The target is a ribbon-helix-helix domain-containing protein from Alphaproteobacteria.

Target sequence: MTKLVNKVLFINNRRTSMRLCLTEWKLVDEICKNEHIARNDFIELIENSNSSGLGLTYYTRLFVMLYFYNKSPLGRIKTRRHGIGCQSFVSEIITEMSSSHAA

Starting binder sequence: MELKETELEVDGIKFFILYVIIKKIKAIALGAIYEYNGEEKSFWAAYDKEKNELYLYFPDLSSDEEEFKKIYKSAKKIAEKLLEEAKNQ

All structures and binding outcomes here are computed predictions, with no experiment behind them.

## Design 1

Q: With binder mutations E2Q, L3V and I33L, is predicted binding increased, decreased or unchanged?

A: Greatly decreased, so the starting design remains the baseline. Binder Leu3 packs against target Tyr58 and Arg61, and its backbone hydrogen-bonds to Tyr58. The shorter valine keeps Arg61 and meets target Met65, but loses Tyr58. Position 33 trades target Cys21 and Thr23 for Leu22 and Lys26, while position 2 still only grazes Tyr58. Losing the grip on Tyr58 may matter, though no mutation is tested alone.

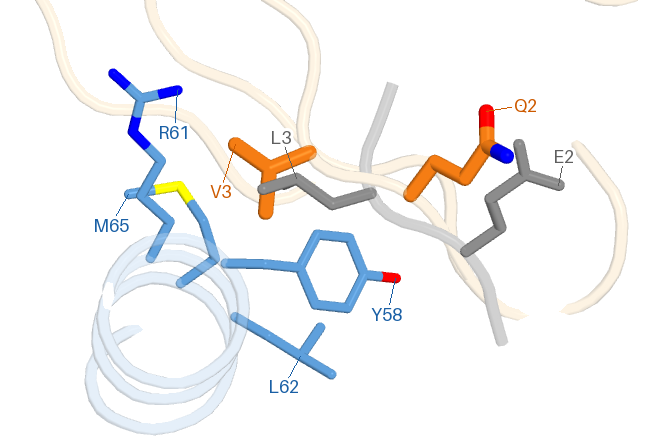
L3V and E2Q near target Tyr58, Arg61 and Met65, with old side chains gray, new ones orange and target residues blue. In every panel, a dashed line is a polar contact in that particular model; some don't hold up in repeat predictions, and the text doesn't count them.

## Design 2

Q: Would dropping F16V with I28E mean missing a better binder?

A: No, drop it; predicted binding declines sharply, and no reliable complex emerges. In the baseline, binder Phe16 rests on target Thr2, and Ile28 brushes target Tyr69. Such light contacts hardly explain the result. Shrinking one hydrophobic strand residue and charging another might disturb the binder's own fold.

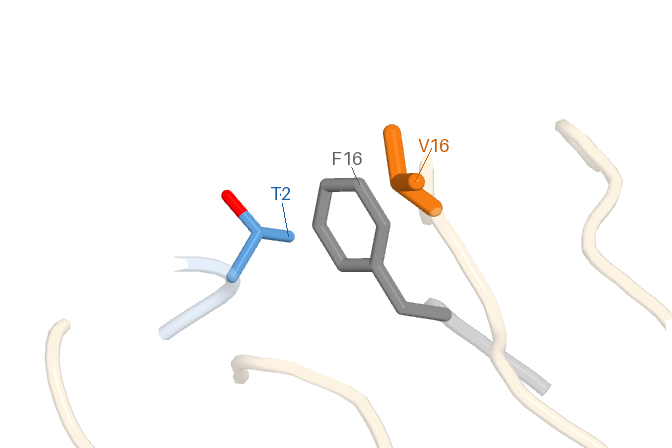
F16V beside target Thr2, overlaid on the baseline pose.

## Design 3

Q: Does W44L with L61E strengthen, weaken or preserve binding?

A: Strengthens it, by this estimate, and this becomes the baseline. Binder Trp44 lies against target Leu27, Met65 and Phe68. Leucine keeps Leu27 and Phe68, so this greasy patch apparently does not need a large ring. Position 61 has no lasting target contact before or after. Elsewhere, binder Glu53 gains target Leu74, while binder Glu5 loses its salt bridge to target Arg61. Neither mutation can take sole credit.

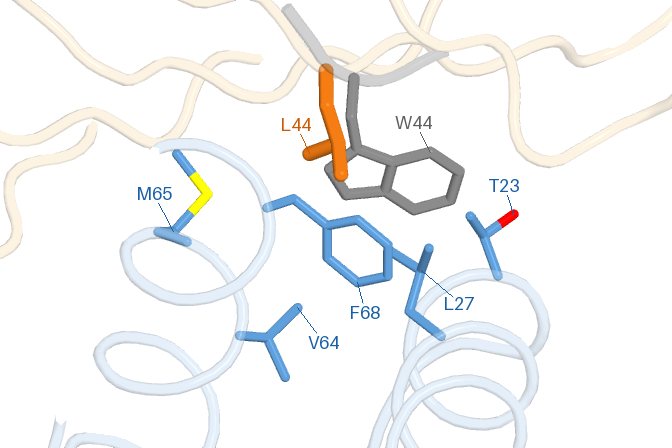
W44L against target Leu27, Met65 and Phe68.

## Design 4

Q: How would you classify the effect of I22Q, A29F and E40N on predicted binding?

A: A large decrease. Binder Gln22 still meets target Tyr69, but puts a polar group where isoleucine was. Phe29 reaches beyond alanine's contact with Tyr69 to target Met65 and Phe68, and Asn40 loses a faint touch on target Met1 and Thr2. The pose shifts, suggesting that the phenyl ring may crowd the interface.

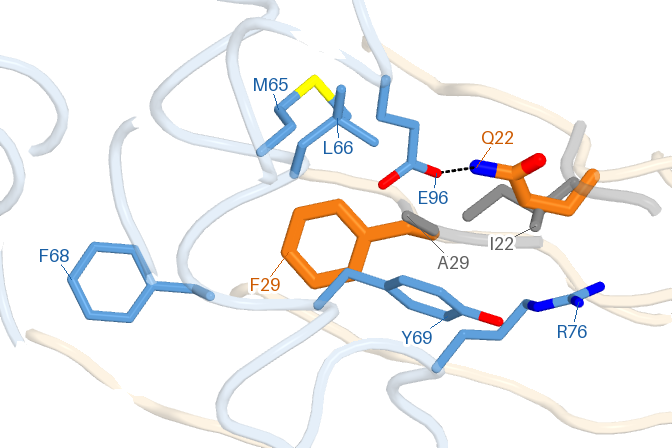
A29F and I22Q near target Met65, Phe68 and Tyr69.

## Design 5

Q: Is L3K with E40R worth keeping on the panel?

A: No; predicted binding falls steeply, with no dependable pose. Lysine replaces the binder leucine that lies on target Tyr58 and Arg61, plausibly bringing like charges together. Arg40 reverses a charge that only skims the target's N-terminus.

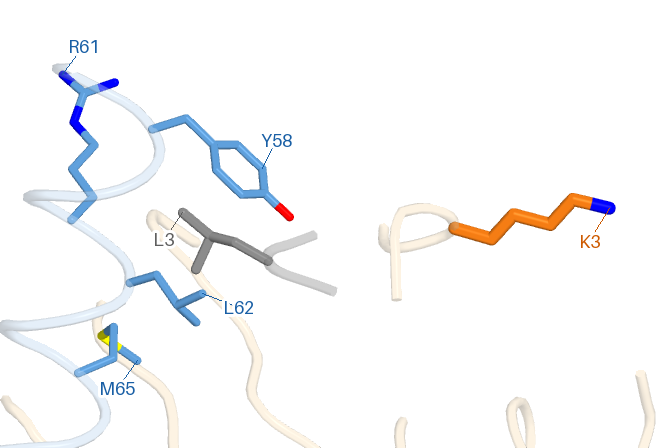
L3K near target Tyr58 and Arg61, placed on the baseline pose.

## Design 6

Q: What is your best estimate for I28A with A29D?

A: Binding weakens greatly, by this estimate, and the binder finds no convincing position. Binder Ala29 sits against target Tyr69, where burying a charged aspartate would probably be costly. Trimming Ile28, which only grazes that tyrosine, could also loosen the binder's fold.

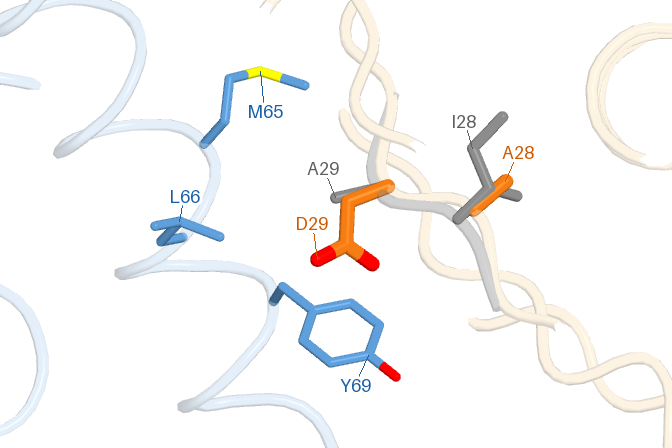
A29D and I28A near target Met65 and Tyr69, overlaid on the baseline pose.

## Design 7

Q: With E53D and P59M, is predicted binding increased, decreased or unchanged?

A: Essentially unchanged, so design 3 remains the baseline. The shorter binder Asp53 scarcely reaches target Leu74, which glutamate packs against. Met59 keeps proline's contact with target Leu27 but gives up Thr23, and binder Ala27 regains target Tyr69. These positions seem to allow some variation.

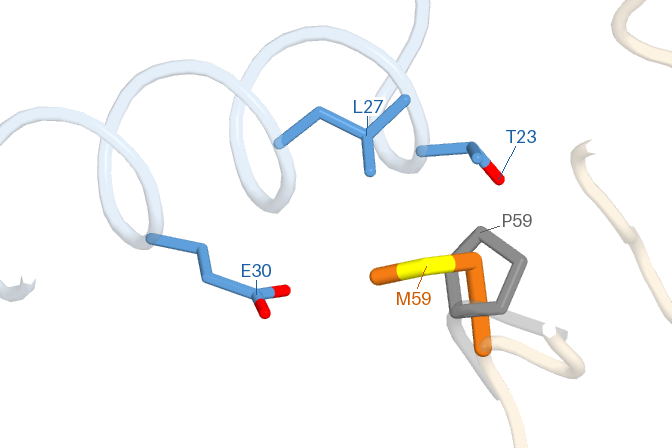
P59M beside target Thr23 and Leu27.

## Design 8

Q: Would we miss a better binder by discarding K23S with A46R?

A: No; predicted binding is far poorer, and the pose is uncertain. Binder Lys23 lies against target Arg76, so serine should relieve repulsion, though it may sacrifice packing. Arginine puts a long, charged chain where binder Ala46 meets target Tyr69, which may outweigh any relief.

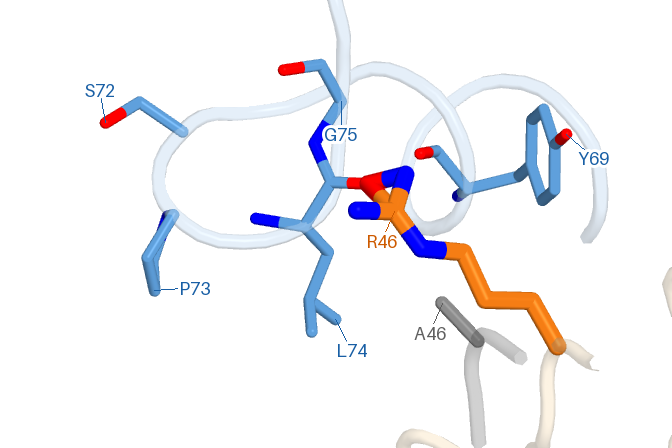
A46R near target Tyr69, Ser72 and Leu74.

## Design 9

Q: Does L3D with K23R strengthen, weaken or preserve binding?

A: Weakens it severely, by this estimate, leaving no credible complex. Binder Asp3 could in principle pair with target Arg61, but lacks leucine's hydrophobic surface for target Tyr58. Binder Arg23 retains the positive charge beside target Arg76.

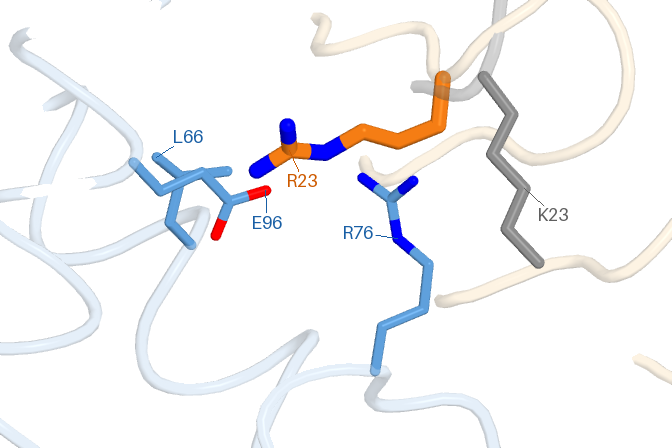
K23R near target Arg76 and Glu96, placed on the baseline pose.

## Design 10

Q: How would you classify L3E with A29I?

A: Predicted binding is greatly decreased, and no pose is trustworthy. Glutamate is longer than aspartate, but again puts charge into the binder's contact with target Tyr58. Isoleucine adds branched bulk where binder Ala29 meets target Tyr69. With phenylalanine and aspartate also appearing there in poorer designs, space at position 29 may be tight.

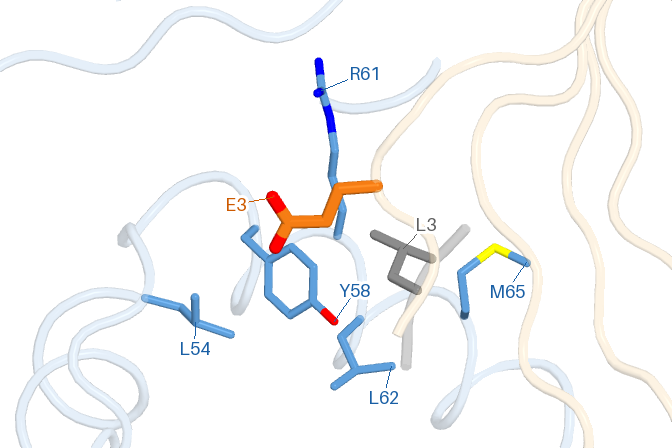
L3E near target Tyr58, Arg61 and Leu62, overlaid on the baseline pose.

## Design 11

Q: I'm tempted to drop L3N, K23I and D60Q. Would I lose a better binder?

A: No; predicted binding drops heavily, without a settled pose. Binder Asn3 is neutral, yet still a polar substitute for leucine against target Tyr58. Ile23 removes the like charge near target Arg76, but Gln60 cannot keep aspartate's salt bridge to target Lys26.

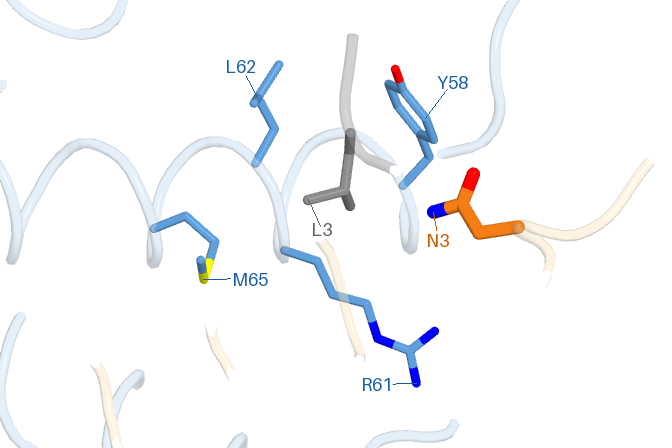
L3N near target Tyr58 and Arg61, placed on the baseline pose.

## Design 12

Q: Can you estimate what K23V with D60F does to binding?

A: It weakens it greatly, by this estimate, and the docking is unreliable. Binder Leu3 is intact this time, but phenylalanine removes the acid that pairs with target Lys26. Valine at 23 removes the charge near target Arg76, along with lysine's reach. Either loss could contribute.

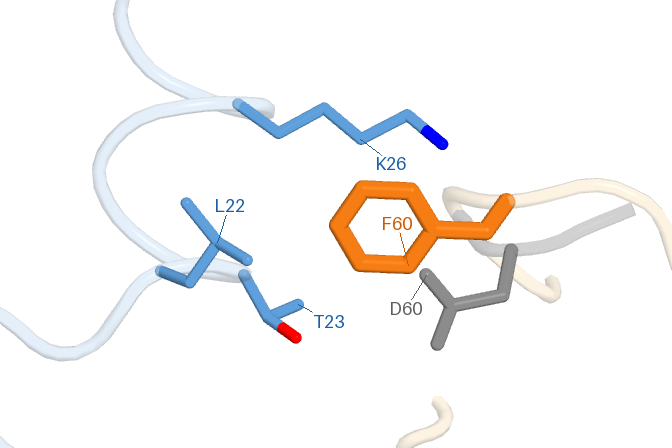
D60F near target Thr23 and Lys26, overlaid on the baseline pose.

## Design 13

Q: With E2D and A27Y, is predicted binding increased, decreased or unchanged?

A: Sharply decreased, with no clear placement of the binder. Binder Glu2 only brushes target Tyr58, and Ala27 only brushes target Tyr69, so the old contacts explain little. Shortening an acid is a mild change, which makes crowding by the new tyrosine the likelier suspect.

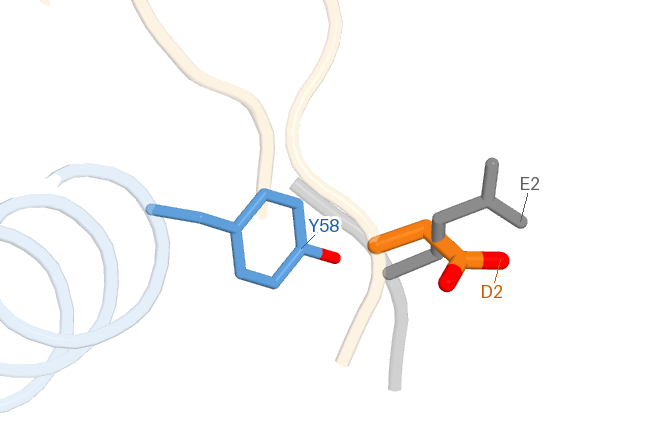
E2D beside target Tyr58, placed on the baseline pose.

## Design 14

Q: Should the design with L44W, D48S and Y57D stay on the panel?

A: No; predicted binding declines a great deal. The restored binder Trp44 keeps target Leu27 and Phe68 and adds Ser72, while Ser48 meets target Leu74 as aspartate does. Binder Tyr57 hydrogen-bonds to target Glu30 and packs against Phe68. Aspartate loses both roles and sets a negative charge beside Glu30, a plausible main cause.

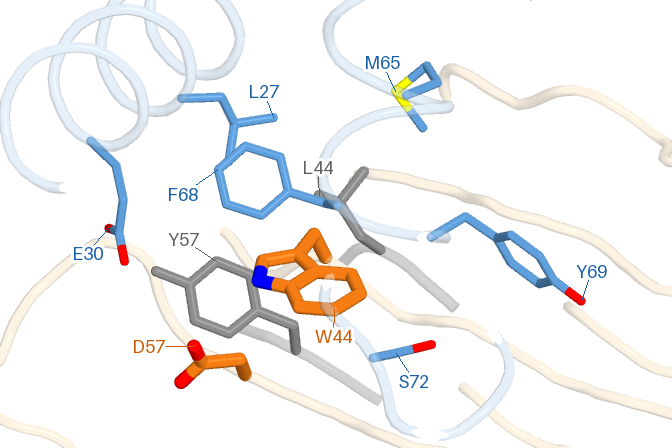
L44W and Y57D near target Leu27, Glu30 and Phe68.

## Design 15

Q: Do I25T, A46V and D48S together strengthen, weaken or preserve binding?

A: They strengthen it, by this estimate, and all three join the baseline. Binder Ile25 has no lasting target contact, whereas threonine hydrogen-bonds to target Tyr69 and packs against Arg76. Val46 keeps alanine's contact with Tyr69 and extends to target Leu74. Ser48 stays on Leu74, now without a charge beside that greasy side chain. Each change is chemically reasonable, but their shares cannot be separated.

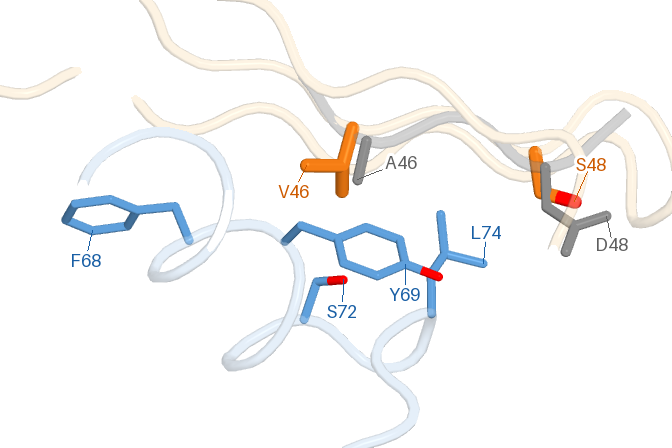
A46V and D48S near target Tyr69 and Leu74.

## Design 16

Q: How would you classify L44M, V46L and Y57V?

A: Predicted binding is greatly decreased, and no reliable complex forms. All three stay hydrophobic but change shape. Methionine replaces binder Leu44 against target Leu27, Met65 and Phe68, and leucine may overfill Val46's place by target Tyr69 and Leu74. Val57 lacks the ring that lies on Phe68 and the hydroxyl that bonds to target Glu30.

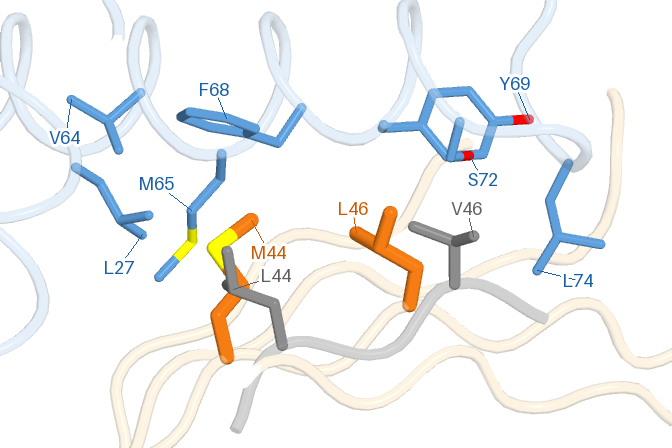
V46L and L44M near target Leu27, Phe68, Tyr69 and Leu74.

## What this target wants

The best binder is design 15, carrying I25T, W44L, A46V, D48S and L61E. Its interface is confidently modelled, and its predicted binding is far better than the starting design's.

Final binder sequence: MELKETELEVDGIKFFILYVIIKKTKAIALGAIYEYNGEEKSFLAVYSKEKNELYLYFPDESSDEEEFKKIYKSAKKIAEKLLEEAKNQ

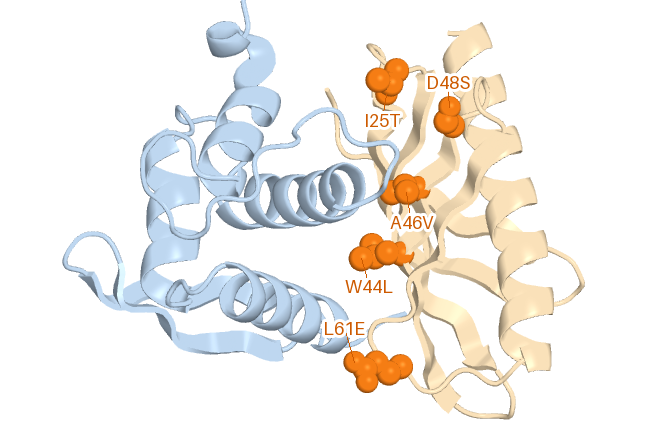
The final complex, with the target pale blue, the binder pale orange and side chains that differ from the start as orange spheres.

The predictions favor modest hydrophobic side chains on the binder's sheet: Leu44 against target Leu27, Met65 and Phe68, Val46 against target Tyr69 and Leu74, and Ile22 against Tyr69. Alanine suits binder positions 27 and 29, and a small neutral serine fits at 48.

Around these, they favor binder Leu3 on target Tyr58 and Arg61, Tyr57 bonding to target Glu30, Thr25 bonding to target Tyr69, and Asp60 pairing with target Lys26. They disfavor shorter or polar replacements for Leu3, bulk at 27 and 29, charge at 29 and 46, and losing Tyr57 or Asp60. Every design that replaces binder Lys23 also fares far worse, despite its like charge beside target Arg76. Because mutations always come in groups, each of these preferences is an inference.